The starting design is a 72-residue minibinder that lays its first helix and fourth strand against a helix-turn-helix domain-containing protein from Actinomycetes. All structures and outcomes here are computed predictions, untested by experiment.

Target: MTTYDVTATREGRWWVLTVPELGIAAQVHRLDEADEVSRSVVAAYLDICESDVAVDVSVLLPETTATLLAEAARDEDAARSALADAGAKRRSAVVSLLESGMTQREAARVLGLSPQRINQLVSRP

Starting binder: SSLRELIREAIRIARELARKYGKDESVSLYDPDTGRPVPVLLEIESPDRARITITYRDEDGDRRVVEMEVPL

Computed backbone of the complex, before any changes:
């Protein structure tokens, strides 16, 4: 059994199904037709049984949608990194005060943090 | 499936048209499940490619249109 890659793109009111290995294109009205139709087209073109054909249909997003999704993912990663950096800076600040000789209670007062928060920041990560 | 059989026959006819005539043609094929006529448009874009349009009914009785371009 051979698996053929199929790409589905929206063009106007149609879904265009492309099978690049074979140079075939097909168009259907609904995306839910894509698996059946692409499998039937490939099997018919090669003159083999549909049971000997598998298709892997990938939907290509519009360029603007794909750009927005990629930007959202990058923004999420940046936010995650910024939160981690802020945590590291808060830990370093507390450690620096304690190394200068302050007690945890004194550091809590100076930084405006609870003693529980100070303890969390200096505990093993 | 019925769609596979219709496409296979359409491709066979398209290859013959490209080789002998080089002209577009409309034909009626028969749905192997229902025996009903299925209109098929064969457009010979070049000796090496055809556009095939099949209007058929799915298992729910709804009309479907499949248009494809295939190398000949």
């Amino acid at each position: 059994m051979t698996t053929y890659d199929v790409t589905a793109t929206r063009e106007g009111r149609w879904w265009v199904l492309t099978v690049p290995e074979l140079g075939i294109a097909a168009q259907v009205h609904r995306l839910d037709e894509a698996d059946e139709v692409s499998r039937s087209v490939v099997a018919a073109y090669l003159d083999i049984c549909e049971s000997d054909v598998a298709v892997d249909v990938s939907v290509l997003l519009p360029e603007t949608t794909a750009t927005l999704l990629a930007e959202a993912a990058r923004d999420e990663d940046a936010a995650r990194s910024a939160l981690a950096d802020a945590g590291a800076k808060r830990r370093s600040a507390v450690v620096s005060l304690l190394e200068s000789g302050m007690t945890q209670r004194e550091a809590a007062r100076v930084l405006g943090l609870s003693p529980q928060r100070i303890n969390q920041l200096v505990s093993r990560p | 499936s019925s769609l596979r059989e219709l496409i296979r026959e359409a491709i066979r006819i398209a290859r013959e048209l490209a080789r002998k005539y080089g002209k577009d043609e409309s034909v009626s094929l028969y749905d192997p499940d229902t025996g009903r006529p299925v209109p098929v448009l064969l457009e010979i874009e070049s000796p090496d490619r055809a556009r095939i349009t099949i209007t058929y009914r799915d298992e729910d009785g709804d009309r479907r249109v499949v248009e494809m371009e295939v190398p000949l």

The binder's helix rests Leu3, Arg4, Ile7, Arg8 and Ile11 along the target helix that carries Val37 to Tyr45, and both arginines reach target Asp47. Binder residues 67 and 69 pair backbone to backbone with target Gln27 and Ala25, while binder Arg64 forms a salt bridge with target Glu33.

### Round 1: Ile7 and Val70

Threonine in place of Ile7, with leucine in place of Val70, is predicted to make the binder more potent. Thr7 keeps target Ala44 but gives up Ser40 and Val41, and Leu70 keeps target Tyr45 but leaves Ile24. These contacts don't explain the gain. Both mutations carry forward in the current lead.

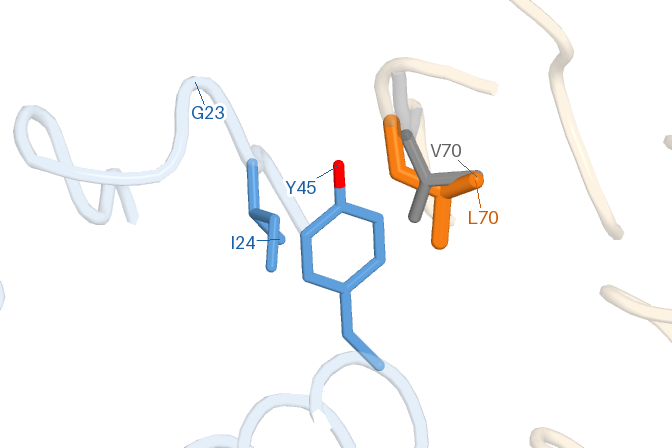
Leucine in place of Val70 near target Ile24 and Tyr45, with the old side chain gray, the new one orange and target residues blue. The close-ups each come from a single predicted structure, whose polar contacts are dashed; the discussion ignores those that don't recur across predictions.

### Round 2: Leu3 and Pro71

Glutamine in place of Leu3 and leucine in place of Pro71 seem to leave predicted affinity far lower. Leu3 covered target Val37 and Ser40, and Pro71 met target Gly23 and Tyr45. The variant cannot be placed reliably, so there are no new contacts to compare.

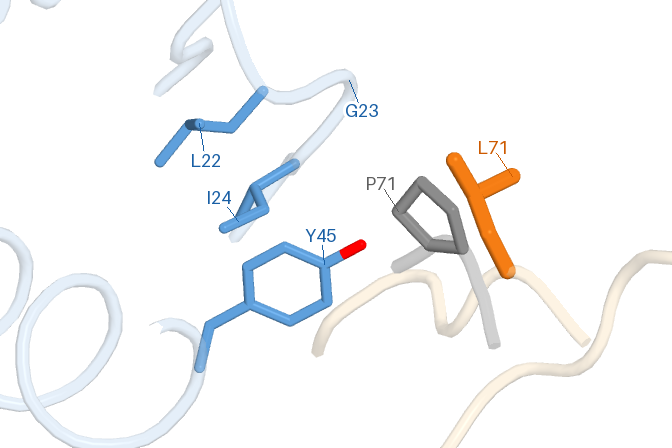
Leucine in place of Pro71, overlaid on the earlier pose beside target Gly23 and Tyr45.

### Round 3: Glu67 and Glu69

Isoleucine in place of Glu67 and threonine in place of Glu69 are predicted to strengthen binding. The backbone pairing survives, and Ile67 now nestles against target Trp14 and Gln27. That added nonpolar contact plausibly helps, and beta-branched side chains generally suit strands. This variant becomes the current lead.

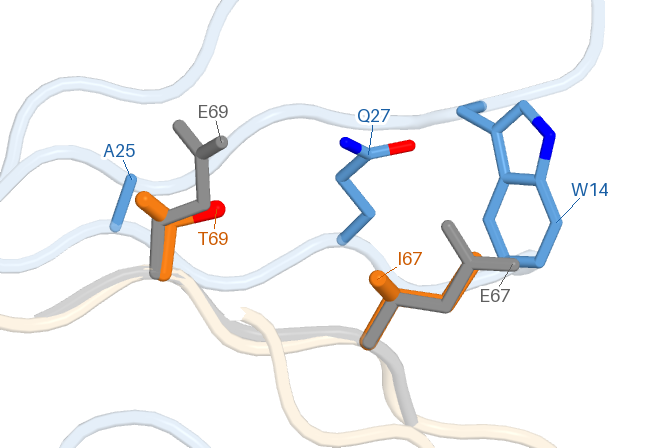
Isoleucine in place of Glu67 and threonine in place of Glu69, with target Trp14, Ala25 and Gln27.

### Round 4: Arg12 and Asp60

With glycine in place of Arg12 and asparagine in place of Asp60, computed affinity is about the same. Neither position holds a lasting contact with the target before or after, which may be why. The current lead stays.

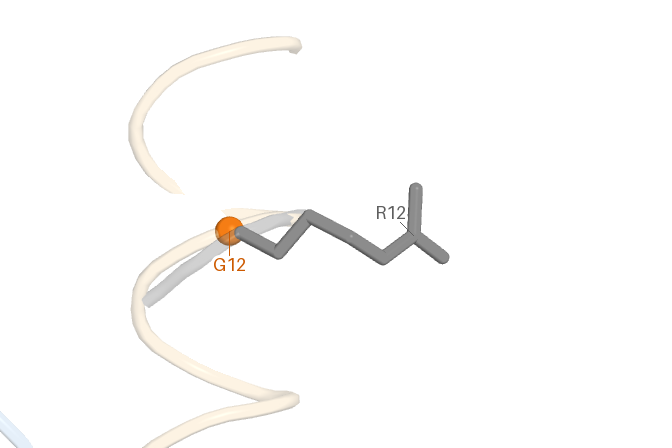
Glycine in place of Arg12, with no target residue near enough to draw.

### Round 5: Ser1 and Ile67

Aspartate in place of Ser1 and histidine in place of Ile67 render the modelled binder far less potent. Ser1 hydrogen-bonded to target Ser40 and Glu50, whereas Asp1 brings negative charge near target Glu36 and Glu50. His67 retains the isoleucine's contacts, so repulsion is the likelier cause, though it isn't isolated.

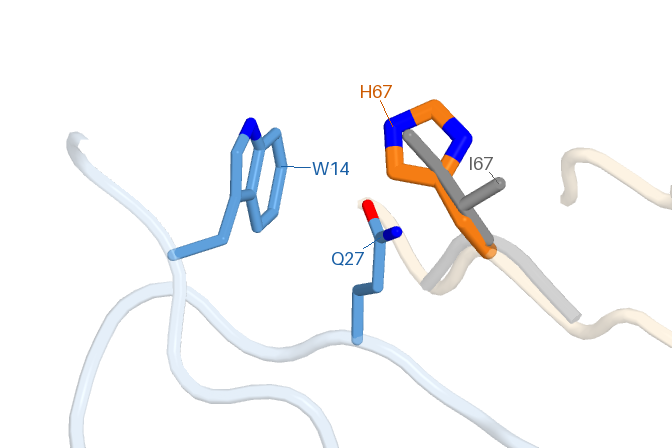
Histidine in place of Ile67, beside target Trp14 and Gln27.

### Round 6: Thr7 and Val66

It would seem that methionine in place of Thr7 and asparagine in place of Val66 leave predicted affinity much lower. Met7 still meets target Ala44. Val66 sat against target Val37, which Asn66 only grazes. Asparagine may lack the shape this strand position prefers, but the methionine could also contribute.

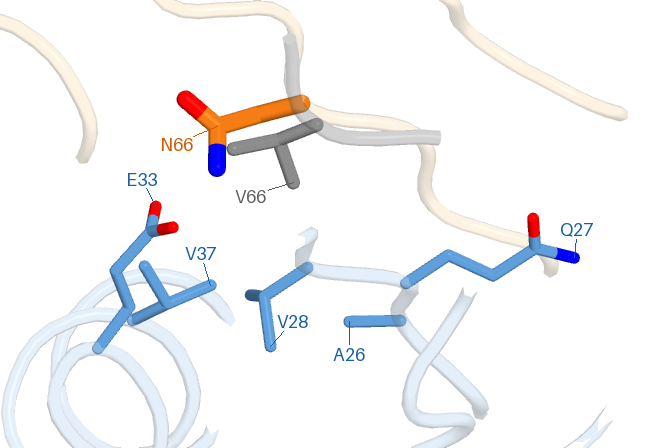
Asparagine in place of Val66, near target Gln27, Val28, Glu33 and Val37.

### Round 7: Arg15 and Arg64

Phenylalanine in place of Arg15 and histidine in place of Arg64 are predicted to weaken binding sharply. Position 15 loses only a glancing contact with target Tyr45. In the current lead, Arg64 forms salt bridges with target Glu33 and Glu36, while His64 just hydrogen-bonds to Glu33. Losing positive charge at that acidic patch probably hurts.

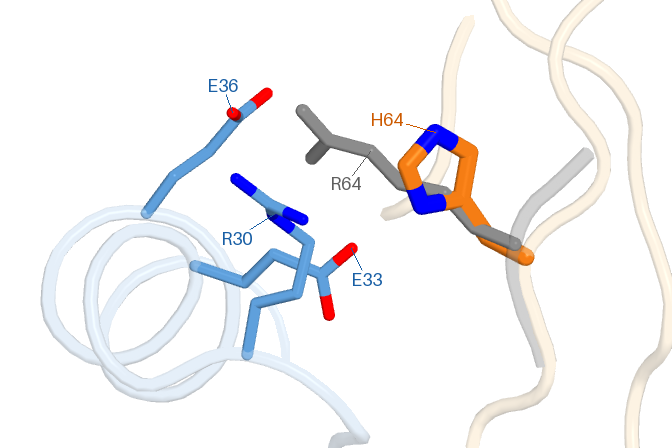
Histidine in place of Arg64, with target Arg30, Glu33 and Glu36.

### Round 8: Arg51 and Pro71

With tyrosine in place of Arg51 and isoleucine in place of Pro71, expected affinity is far lower. Position 51 loses its faint contact with target Gln27, and Ile71 keeps target Gly23 but lets go of Tyr45. Binder Arg64 also loses its bridge to target Glu33. Neither mutation can be singled out.

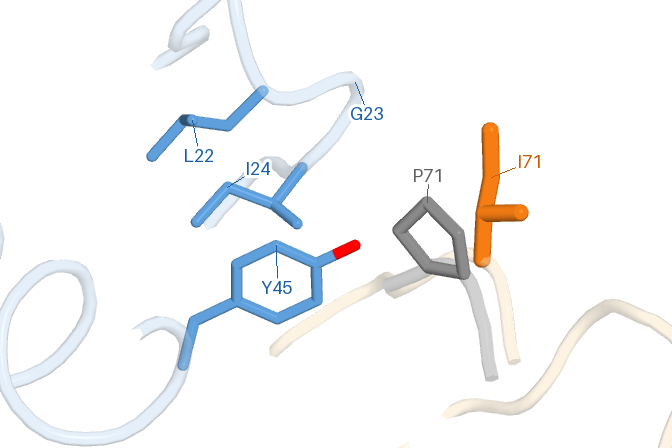
Isoleucine in place of Pro71, beside target Gly23 and Tyr45.

### Round 9: Thr7 and Pro71

Leucine in place of Thr7 and valine in place of Pro71 make the binder neither more nor less potent in the prediction. Leu7 adds contact with target Val41. Val71 loses the proline's packing but keeps the backbone hydrogen bond to target Tyr45. The effects may be small or may cancel, and neither mutation is kept.

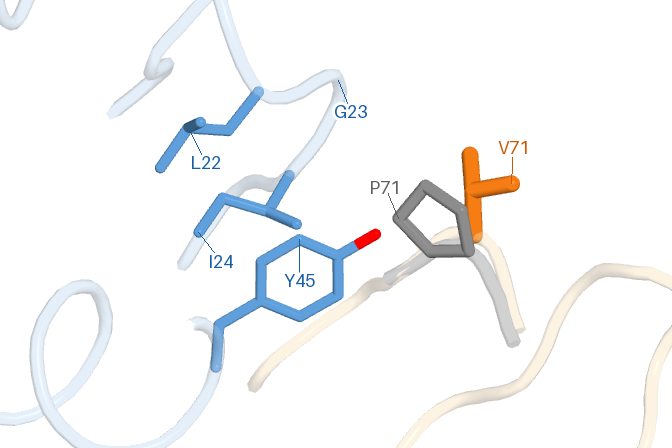
Valine in place of Pro71, near target Gly23 and Tyr45.

### Round 10: Val66 and Met68

Threonine in place of both Val66 and Met68 appears to leave computed affinity about where it was. Thr68 still rests on target Val41, while Thr66 only brushes target Val37. Threonine shares valine's branched shape, which may be why it fares better than asparagine. The current lead is unchanged.

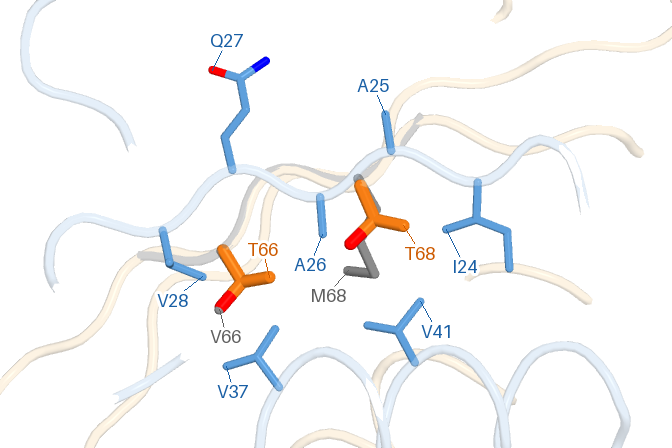
Threonine in place of Val66 and Met68, with target Gln27, Val37 and Val41.

### Round 11: Ser1 and Val66

Leucine in place of Ser1 and alanine in place of Val66 are predicted to weaken binding greatly. Leu1 forfeits the hydrogen bonds to target Ser40 and Glu50, and the small Ala66 no longer reaches target Val37. Binder Val65 also comes off target Trp14. Either mutation could be responsible.

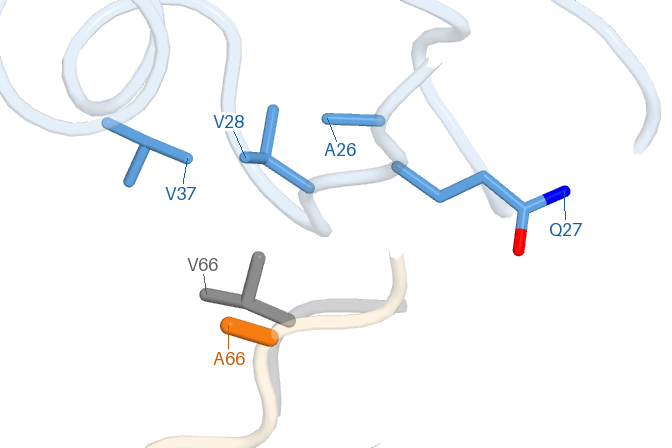
Alanine in place of Val66, near target Gln27 and Val37.

### Round 12: Thr7 and Arg64

With asparagine in place of Thr7 and methionine in place of Arg64, modelled affinity is far lower. No trustworthy bound arrangement emerges. Thr7 lay against target Ala44, but the stronger suspect is position 64, since methionine cannot replace the salt bridges to target Glu33 and Glu36.

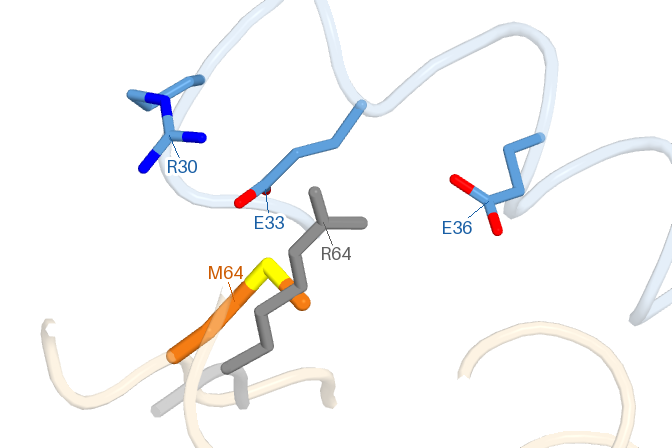
Methionine in place of Arg64, overlaid on the earlier pose near target Glu33 and Glu36.

### Round 13: Asp33 and Thr69

Glutamate in place of both Asp33 and Thr69 renders the binder about equally potent, as predicted here. Binder position 33 stays off the interface, and Glu69 keeps the backbone pairing with target Ala25. Since restoring Glu69 costs little, Ile67 probably supplied the gain in round 3. The current lead keeps Thr69.

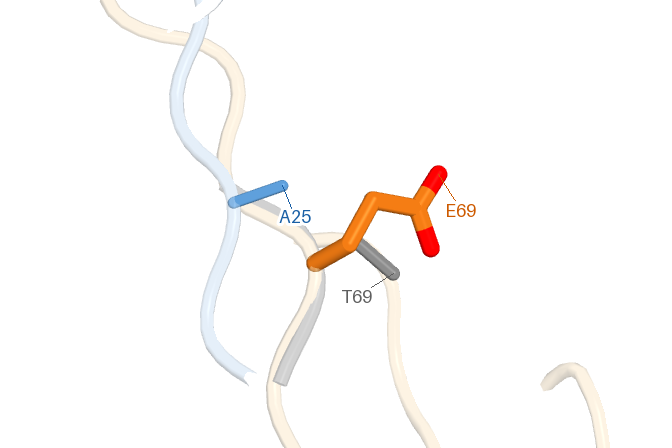
Glutamate in place of Thr69, beside target Ala25.

### Round 14: Arg4 and Pro71

Isoleucine in place of both Arg4 and Pro71 seems to leave predicted affinity roughly level. Ile4 loses the bridge to target Asp47 but still covers Ser40, Ala44 and Glu50. Ile71 this time keeps the backbone hydrogen bond to target Tyr45, suggesting that the drop in round 8 depended on its partner mutation. Nothing is carried forward.

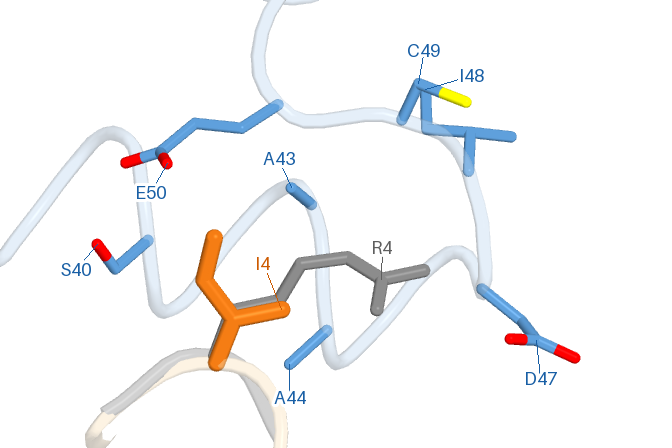
Isoleucine in place of Arg4, with target Ser40, Ala44, Asp47 and Glu50.

### Round 15: Arg4 and Met68

Lysine in place of Arg4 and leucine in place of Met68 are predicted to leave binding essentially unchanged. Lys4 retains the arginine's packing without bridging to target Asp47, so that bridge again looks dispensable. Leu68 keeps target Val41 and adds Ala26. The current lead stands.

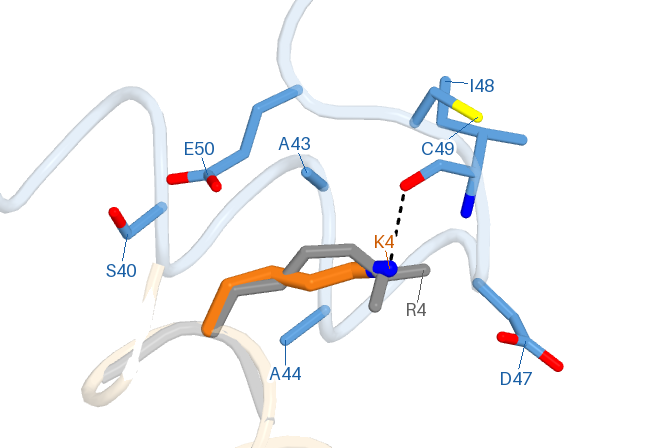
Lysine in place of Arg4, near target Ala44, Asp47, Ile48 and Glu50.

### Round 16: Leu3 and Arg8

With methionine in place of Leu3 and glutamine in place of Arg8, computed affinity is much lower. Met3 keeps target Ser40 but loses Val37, and Gln8 trades a salt bridge with target Asp47 for a hydrogen bond. Poorer nonpolar fit, lost charge or both could account for it.

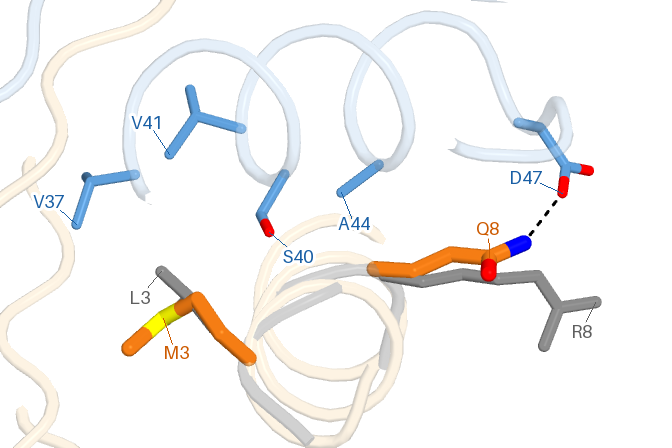
Methionine in place of Leu3 and glutamine in place of Arg8, with target Val37, Ser40 and Asp47.

### Round 17: Ile11 and Arg51

Leucine in place of Ile11 and glutamate in place of Arg51 are expected to make the binder no more or less potent. Leu11 offers target Tyr45 a similar nonpolar surface, and position 51 merely skims target Gln27 with either charge. Neither mutation is adopted.

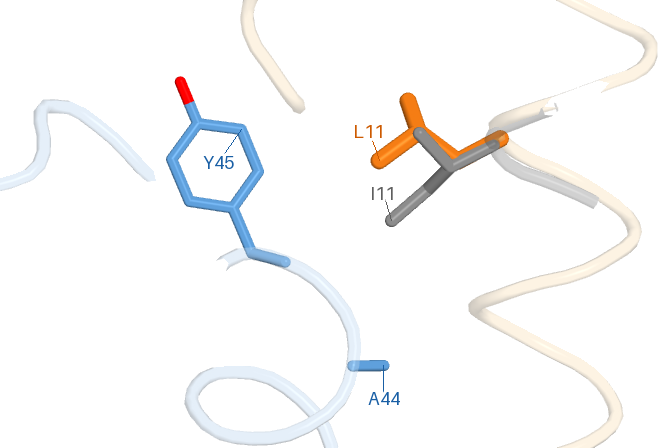
Leucine in place of Ile11, beside target Ala44 and Tyr45.

### Round 18: Leu3 and Arg64

Alanine in place of Leu3 and glutamate in place of Arg64 appear to leave predicted affinity far lower. The variant has no dependable placement. Judging from the current lead, alanine would uncover target Val37, and glutamate would face like charges at target Glu33 and Glu36.

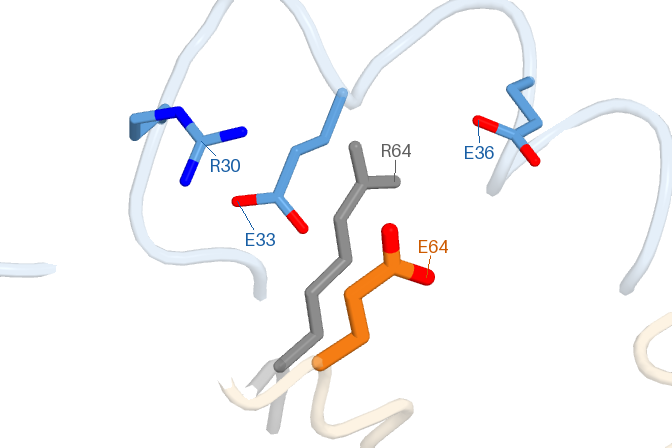
Glutamate in place of Arg64, overlaid on the earlier pose near target Arg30, Glu33 and Glu36.

### What the target wants

The best design comes from round 3 and is predicted to bind far better than the start. It carries Thr7, Ile67, Thr69 and Leu70.

Final binder: SSLRELTREAIRIARELARKYGKDESVSLYDPDTGRPVPVLLEIESPDRARITITYRDEDGDRRVVIMTLPL

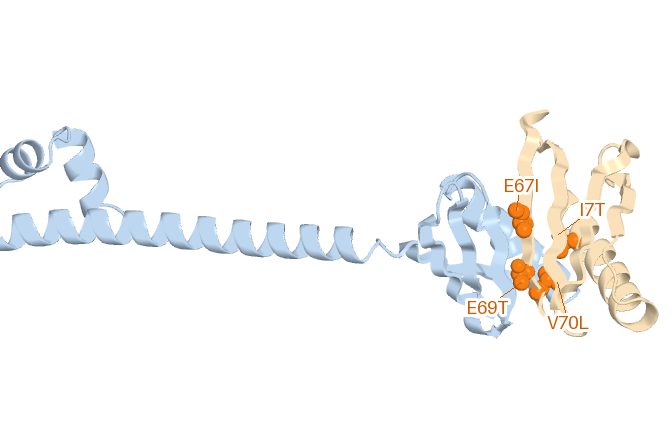
The whole final complex, with the target pale blue, the binder pale orange and side chains that differ from the start as orange spheres.

The predictions favor a binder strand paired with target Ala25 and Gln27, with isoleucine at 67 against target Trp14. They also favor arginine at 64 facing target Glu33 and Glu36, valine or threonine at 66, and leucine at 3 over target Val37. Binder Ser1 and Arg8 look worth keeping for their polar contacts. Because mutations came in pairs, these assignments are inferences.

Binder positions 4, 7, 11, 68, 69 and 71 accept alternatives in at least some combinations. The changes to avoid are those that accompany large predicted losses: removing the positive charge at 64, replacing Leu3, putting asparagine or alanine at 66, or swapping Ser1 for an acidic or greasy residue.